# Reading an antibody interface with a DUF3052 protein

How does an antibody grip a surface that mixes charge with grease? On this DUF3052 domain-containing protein from Flavobacteriaceae, lysine-rich strands also display proline, leucine and methionine, while nearby loops carry acids and amides. Covering nonpolar groups tends to pay, but a polar group stripped of water needs a new partner.

Target sequence: MSKTTKKLKLQQYSDIYILNKPESFDDTFKDISYSESIVTTSCVECALVFSQTKDEFINQMLTLFPRLLDHSVVWVFYPNDTSISEISKLHIELDWDFLGDYRLKPTKLIAIDNTWNAMKIKKIHV

Starting antibody Fv: VH: QVQLVQSGAEVKKPGASVKVSCKASGYTFTDLIINWVRQATGQGLEWMGWMIPKIGHTGYAQKFQGRVTMTRNTSISTAYMELSSLRSEDTAVYYCARKLDDDDDDDSNALDVWGQGTTVTVSS VL: QSVLTQPPSVSAAPGQKVTISCSGSSSNIGLYGVYWYQQLPGTAPKLLIYSNNKRPSGIPDRFSGSKSGTSATLGITGLQTGDEADYYCGTSDVFRFMAIVFGGGTKLTVL

Computed backbone of the complex, before any changes:
């Protein structure tokens, strides 16, 4: 089991969805069972979502939101590009009003490697 | 014994820059996020930003964006905060503090260990 | 301009109990854990409470915390003259969750 898989505590989920995974992560998740599409499922307990632009992130979350359960976890993987771009500011300058409409909150930020960060997003309990 | 030890007091003129250091000991420096917080005399606490020592990534409060730079040197377990274009309003005590290591609490940005503070005085 | 509202001051006699309130919003206290700091005169802040009601090692149980809705409370029982300090609440905000929002502080006087 990879260091990344342990950090994200993925072993607790039976069904994992990894969306838009780059080839550089092919070995990272080879020891776990996952699906690369949510088209045929109505329920997602754990999703890893790779996003490089704000628009890509928003579009992926719109597709994912209707499938999330109360205990669902989403990890958003995004580049930590040091050139100043809207994407590299995802963790502090992203418009979180959008997430609030779907009762989601960010809870944790992890540096995966020199290239990628991951942010944990969970449902808000009312 | 976990400690954050900061550099000494600074006196600066308006328009100058200041760089405050924060040396960590008693834990693995790259494991925990460092925050910088300032406090003007008789005022409350003001969050300035965070820095991830392992990779050097930062996030700054909007008020300081463009004037603050937070860095580190992992070989000597030291974090730095540099504030440029100083104004008299920047006169304050500057603190470094580390984020609490709490594996079971995804919701916490509590700061469990604080440096002793560095007084920066900006006067003409 | 504190995002979190605290009373500017409170006072009580030695041995008594005091509470300090911290009022926020649905985007901060309503969604994230609350932490409390004690700042003795001339010293750095010290963490008293995190995750609403948890005490770090070394903090006596006469310090307690609670949260209800968008408000939090620090309770201090058995007041001692050494408790005279400034007290700050803090939390995260969903719009910038890695950022820390602080209350304006409450000066506790032990008379």
């Amino acid at each position: 089991m990879s260091k990344t898989t342990k950090k994200l505590k993925l072993q607790q989920y039976s069904d994992i969805y990894i969306l838009n995974k780059p080839e550089s992560f092919d070995d990272t998740f080879k020891d776990i069972s996952y699906s690369e599409s949510i088209v045929t499922t109505s329920c997602v307990e754990c999703a890893l979502v790779f996003s490089q632009t704000k628009d890509e992130f928003i579009n992926q979350m719109l597709t994912l939101f209707p499938r999330l359960l109360d205990h669902s976890v989403v990890w958003v993987f995004y580049p930590n590009d040091t050139s100043i771009s809207e994407i590299s500011k995802l963790h502090i300058e992203l418009d979180w009003d959008f997430l609030g409409d779907y009762r989601l909150k960010p809870t944790k930020l992890i540096a995966i490697d020199n290239t990628w960060n991951a942010m944990k997003i969970k449902k808000i309990h009312v | 014994q976990v400690q954050l030890v900061q550099s000494g007091a600074e006196v600066k003129k308006p328009g100058a820059s200041v760089k405050v250091s924060c040396k960590a000991s008693g834990y693995t420096f790259t494991d925990l996020i460092i925050n910088w917080v300032r406090q003007a005399t008789g005022q409350g606490l003001e969050w300035m930003g965070w820095m991830i020592p392992k990779i050097g990534h930062t996030g700054y409060a909007q008020k300081f964006q463009g004037r603050v730079t937070m860095t580190r040197n992992t070989s000597i377990s030291t974090a730095y905060m540099e504030l440029s274009s100083l104004r008299s309003e920047d006169t304050a005590v500057y603190y470094c503090a580390r984020k609490l290591d709490d594996d079971d609490d995804d919701d916490s940005n509590a700061l469990d260990v604080w440096g002793q503070g560095t007084t920066v005085t900006v006067s003409s | 301009q504190s995002v979190l509202t605290q009373p500017p001051s409170v006072s009580a006699a030695p041995g008594q109990k005091v509470t300090i309130s911290c009022s926020g919003s649905s985007s901060n206290i309503g969604l994230y854990g609350v932490y409390w700091y004690q700042q003795l005169p001339g010293t750095a802040p010290k963490l008293l409470i995190y995750s609403n009601n948890k005490r770090p090692s070394g903090i006596p149980d006469r310090f307690s915390g609670s949260k209800s809705g968008t408000s939090a409370t620090l309770g201090i029982t058995g007041l001692q003259t050494g408790d005279e300090a400034d007290y700050y609440c803090g939390t995260s905000d969903v719009f910038r969750f890695m950022a820390i929002v602080f209350g304006g502080g409450t000066k506790l006087t032990v008379l």

All structures and outcomes here come from a predictive model rather than from measurement, so real binding may differ. Each trial makes one or more swaps in the incumbent, the best design so far. Antibody residues are labelled VH or VL, and numbering runs sequentially along each chain.

## CDR-L3 and the target's strands

Trial 1. VL F97 rests against target P106, T107, K108 and M119. What does VL F97→Q do?

Result: The modelled interaction gets weaker, and no reliable binding arrangement emerges. Glutamine's polar amide is probably a poor substitute for a flat ring spread across four residues.

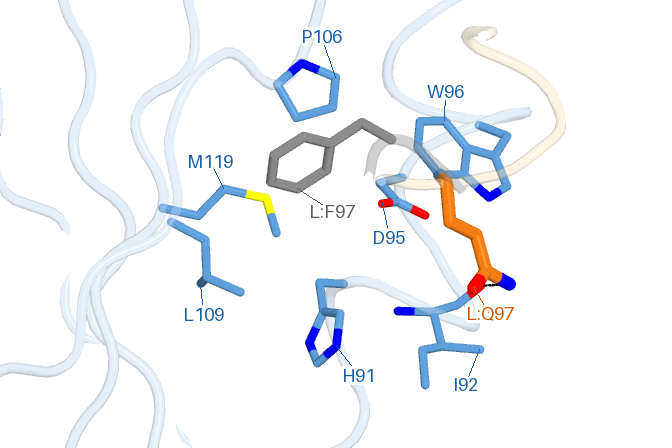
VL F97→Q, with the old side chain gray, the new one orange and target residues, including I92, P106, L109 and M119, blue. Only one of the repeated predictions is pictured each time, with dashes for its possible hydrogen bonds; the discussion ignores those that don't recur across predictions.

Trial 2. What about an acid in the same loop, VL V94→E?

Result: This is predicted to be strongly deleterious. Valine only grazes target W96 and K105, yet with glutamate the antibody cannot be placed with confidence. Such faint contacts do not explain so large an effect.

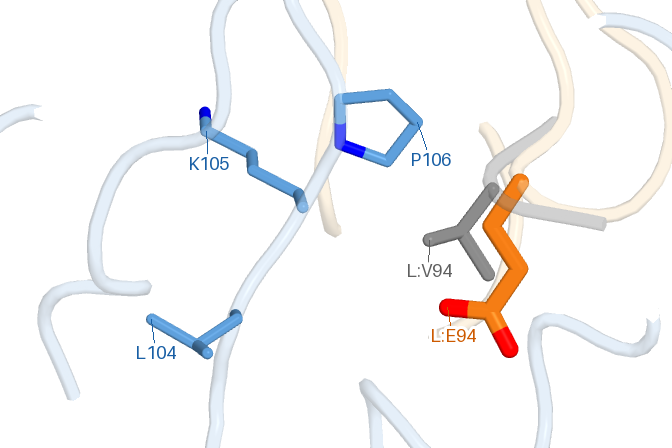
VL V94→E beside target L104, K105 and P106.

## CDR-H3 and CDR-L1

Trial 3. What happens when both loops change, in VH D103→E / VL Y32→I?

Result: The pair is expected to reduce affinity, and its placement is uncertain. VH D103 brushes target K9 and K108, while VL Y32 lies against target K105 and hydrogen-bonds to the backbone of P106. Isoleucine's side chain cannot make that bond, but the two swaps' effects cannot be separated.

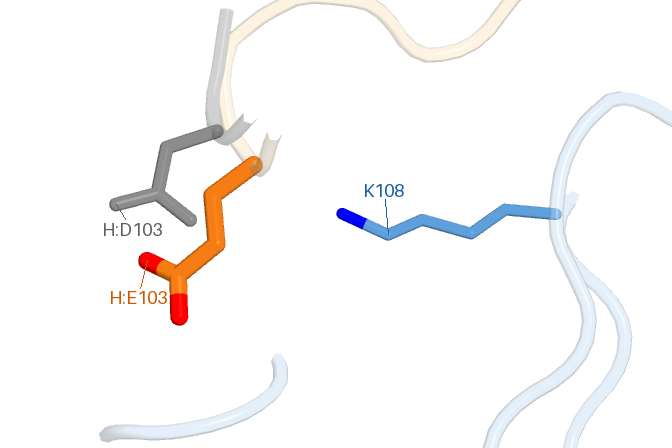
VH D103→E near target K108.

## CDR-H2 and a polar loop

Trial 4. How does the rigid ring introduced by VH I55→P fare?

Result: It is predicted to stabilize the complex, and this variant becomes the incumbent. Isoleucine skims target N80, A111, D113, N114 and N117, whereas proline settles against N114. A compact residue may fit this largely polar corner better than a protruding hydrocarbon.

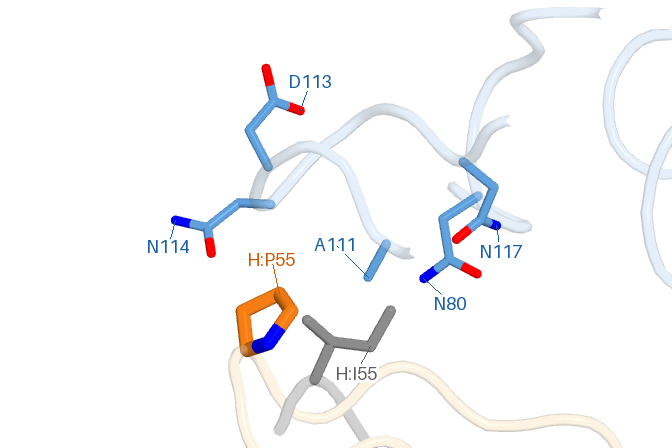
VH I55→P among target N80, A111, D113, N114 and N117.

## The light-chain loops

Trial 5. What follows from trimming the CDR-L1 tyrosine to a methyl group, VL Y32→A?

Result: The swap is expected to hurt. Both the packing against target K105 and the hydrogen bond to P106 disappear, and the antibody shifts. Alanine, presumably too short, finds no lasting contact.

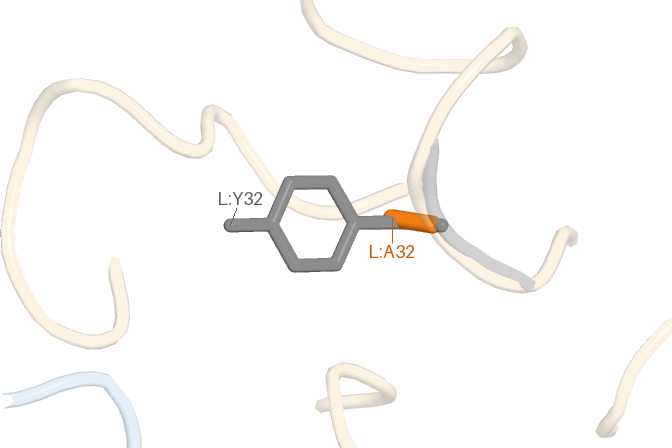
VL Y32→A, with no target residue near enough to be drawn.

Trial 6. And with a larger hydrocarbon, VL Y32→L?

Result: The modelled interaction gets much weaker, with no dependable structure to inspect. Leucine fares worse than alanine, so nonpolar bulk alone seems unable to replace tyrosine's ring and hydroxyl at target K105 and P106.

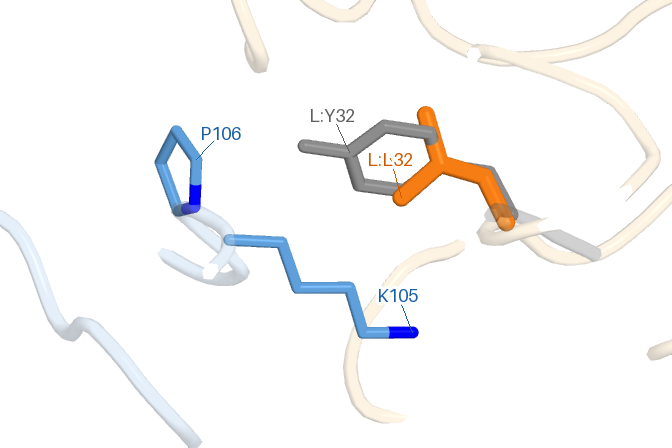
VL Y32→L beside target K105 and P106.

Trial 7. In CDR-L3, what comes of trading a flexible chain for a branched one, VL M98→L?

Result: The swap is predicted to be neutral, and the incumbent keeps methionine. Leucine preserves the contact with target L109 and adds M119, which VL F97 now touches too. The salt bridge to target K120 passes from VH D106 to VH D105, and VH D107 loses its bridge to target K105. These changes may roughly cancel.

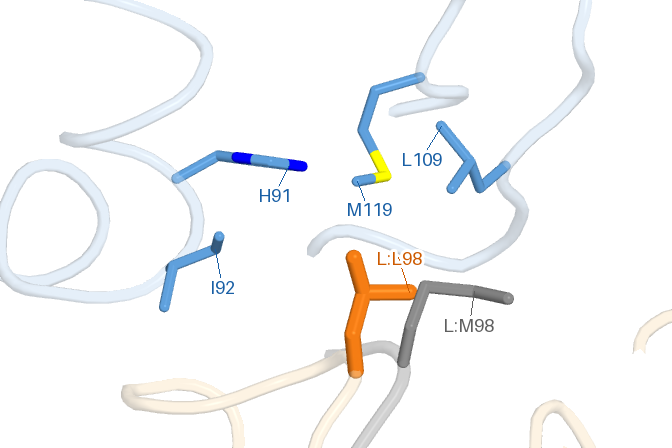
VL M98→L with target H91, I92, L109 and M119.

Trial 8. VL L31, in CDR-L1, makes a backbone hydrogen bond to target K105 and leans on I124. What does VL L31→T bring?

Result: It is expected to reduce affinity sharply, leaving no trustworthy placement. Threonine has the same backbone groups, but its shorter, more polar side chain may cover target I124 poorly.

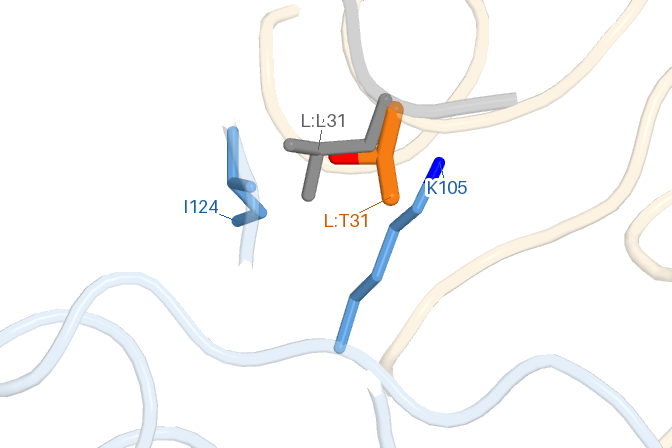
VL L31→T near target K105 and I124.

## The surface from target I92 to L109

Trial 9. What if a charged chain replaces the CDR-H2 tryptophan, VH W50→K?

Result: The swap is predicted to destabilize the complex. Tryptophan covers target H91, I92 and L109, while lysine holds no stable contact, perhaps because its charge ill suits this mostly nonpolar patch. The antibody moves: VL F97 leaves target P106, T107 and K108, and VL M98 picks up the first two.

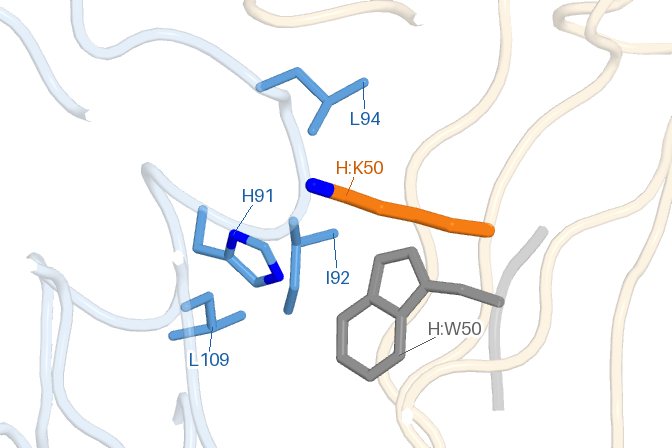
VH W50→K with target H91, I92, L94 and L109.

Trial 10. With target K108 close by, how does VL F97→E behave?

Result: It is predicted to be strongly deleterious. The ring's contacts with target P106, T107 and K108 give way to glutamate resting on H91. VL Y32 loses target K105, and VL M98 exchanges target L109 for T107. Together with the glutamine variant, this suggests a preference for nonpolar packing, with a negative charge costlier than an amide.

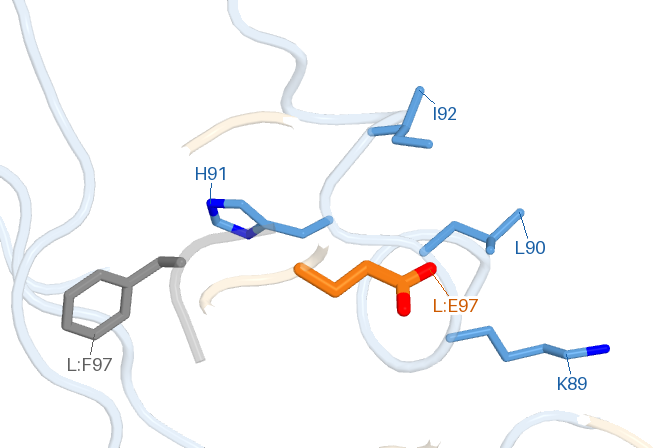
VL F97→E with target K89, L90, H91 and I92.

Trial 11. Asparagine, like tyrosine, can donate a hydrogen bond. What does VL Y32→N do?

Result: The swap is expected to hurt badly, and the bound arrangement is uncertain. Asparagine may be too short to lie along target K105 and also reach the P106 backbone.

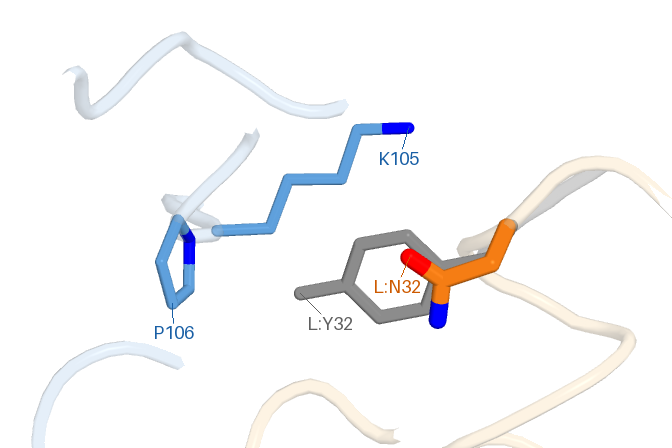
VL Y32→N beside target K105 and P106.

Trial 12. In CDR-L3, what is the effect of VL F95→R?

Result: The modelled interaction gets stronger, and arginine joins the incumbent. Phenylalanine lies against target D97, whereas arginine, after the antibody shifts, only brushes W96. A positive charge may suit this acidic neighbourhood, but arginine forms no salt bridge, so the contacts leave the gain unexplained.

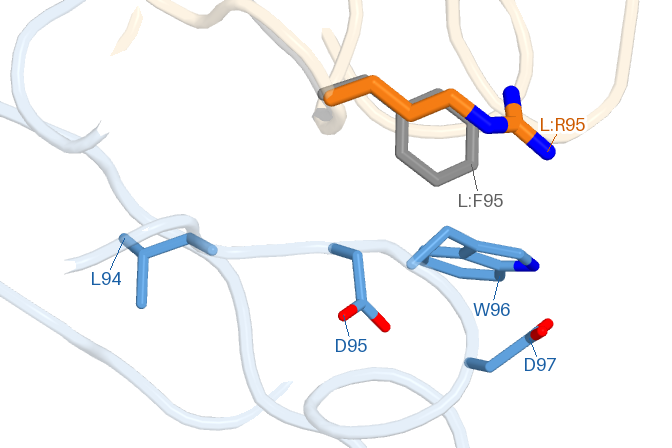
VL F95→R near target L94, D95, W96 and D97.

Trial 13. What happens when VL Y32→E sets an acid beside target K105?

Result: This is predicted to destabilize the complex greatly. A salt bridge to target K105 does form, but tyrosine's packing and hydrogen bond vanish, the antibody shifts, and VL V94 loses target P106. The charge pair apparently cannot repay those losses.

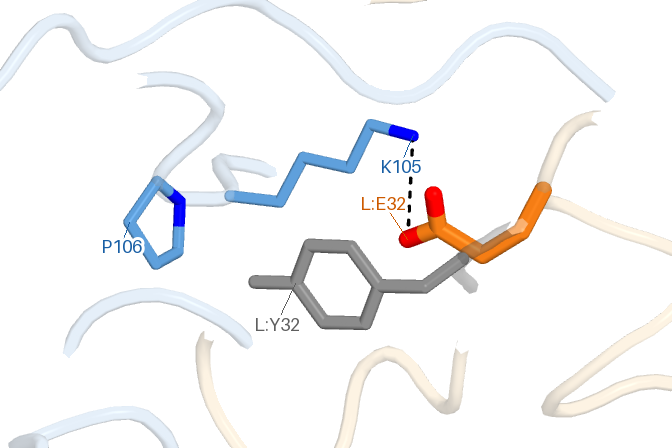
VL Y32→E beside target K105 and P106.

Trial 14. With VL R95 now next door, how does VL V94→E fare?

Result: Again the modelled interaction gets much weaker, with no reliable placement. In this incumbent, valine nestles against target W96 and P106. Glutamate's poor showing in both backgrounds suggests that its length or charge is hard to accommodate.

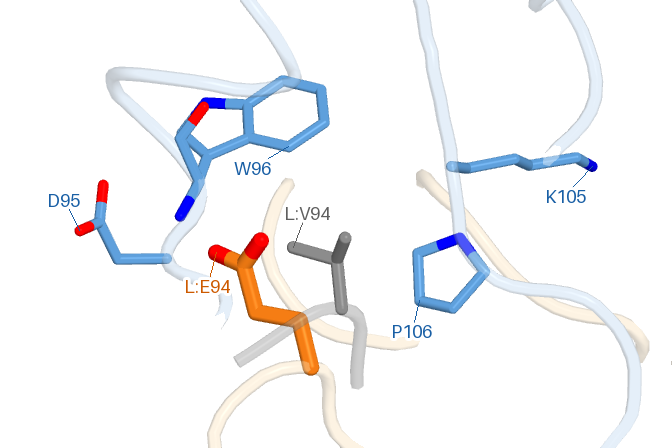
VL V94→E with target D95, W96, K105 and P106.

## CDR-H2 and the target's asparagines

Trial 15. What does the double swap VH W50→V / VH P55→N produce?

Result: It is expected to enhance affinity, and both swaps are kept. Valine gives up tryptophan's contact with target L109 and just grazes I92. Asparagine retains proline's packing against target N114 and adds hydrogen bonds to N117 and the D113 backbone.

As the antibody shifts, VH D106 gains a salt bridge to target K122, and VH K54 meets target A111 while nearing the like-charged K7. VH I52 and VH H57 lose target A111, and VH H57 also loses its bond to the target D113 backbone. The new hydrogen bonds offer a plausible explanation, but neither swap is tested alone.

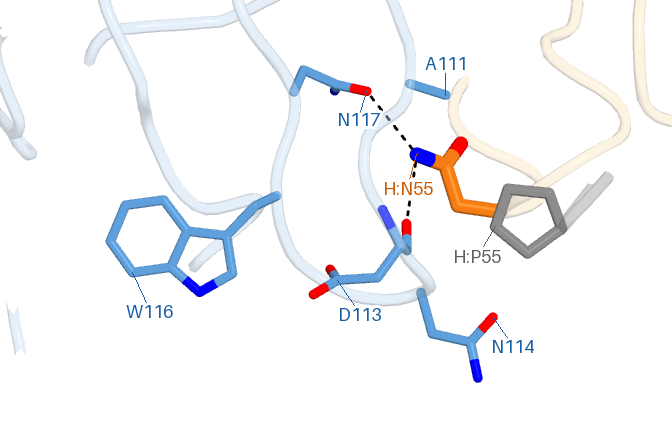
VH P55→N among target A111, D113, N114, W116 and N117.

## The whole interface

The best design overall carries VH W50→V / VH I55→N / VL F95→R relative to the start. Its predicted interaction is far stronger, and its interface is modelled with confidence.

Final sequence: VH: QVQLVQSGAEVKKPGASVKVSCKASGYTFTDLIINWVRQATGQGLEWMGVMIPKNGHTGYAQKFQGRVTMTRNTSISTAYMELSSLRSEDTAVYYCARKLDDDDDDDSNALDVWGQGTTVTVSS VL: QSVLTQPPSVSAAPGQKVTISCSGSSSNIGLYGVYWYQQLPGTAPKLLIYSNNKRPSGIPDRFSGSKSGTSATLGITGLQTGDEADYYCGTSDVRRFMAIVFGGGTKLTVL

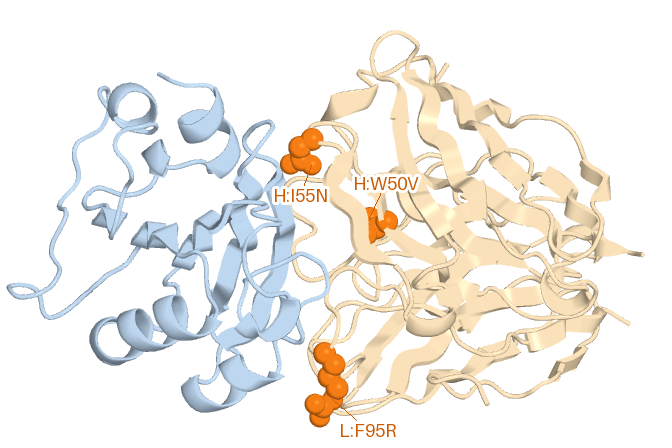
The final complex, with the target pale blue, the antibody pale orange and side chains that differ from the start shown as orange spheres.

What, then, does this target want? Around target K105 to L109, the predictions favor close packing: tyrosine's ring and hydroxyl at VL 32, phenylalanine at VL 97, leucine at VL 31 and compact valine at VL 94. Either methionine or leucine serves at VL 98.

Beside the target's loops, they favor arginine over phenylalanine at VL 95. At VH 55, proline is preferred to isoleucine, and asparagine paired with valine at VH 50 does better still. VH D106 and VH D107 supply modelled salt bridges to target K105, K120 and K122, although no swap tests them.

The predictions argue against lysine at VH 50, threonine at VL 31, glutamine at VL 97 and every replacement tried for VL Y32. They also strongly disfavor glutamate at VL 32, 94 or 97, however inviting the target's lysines look.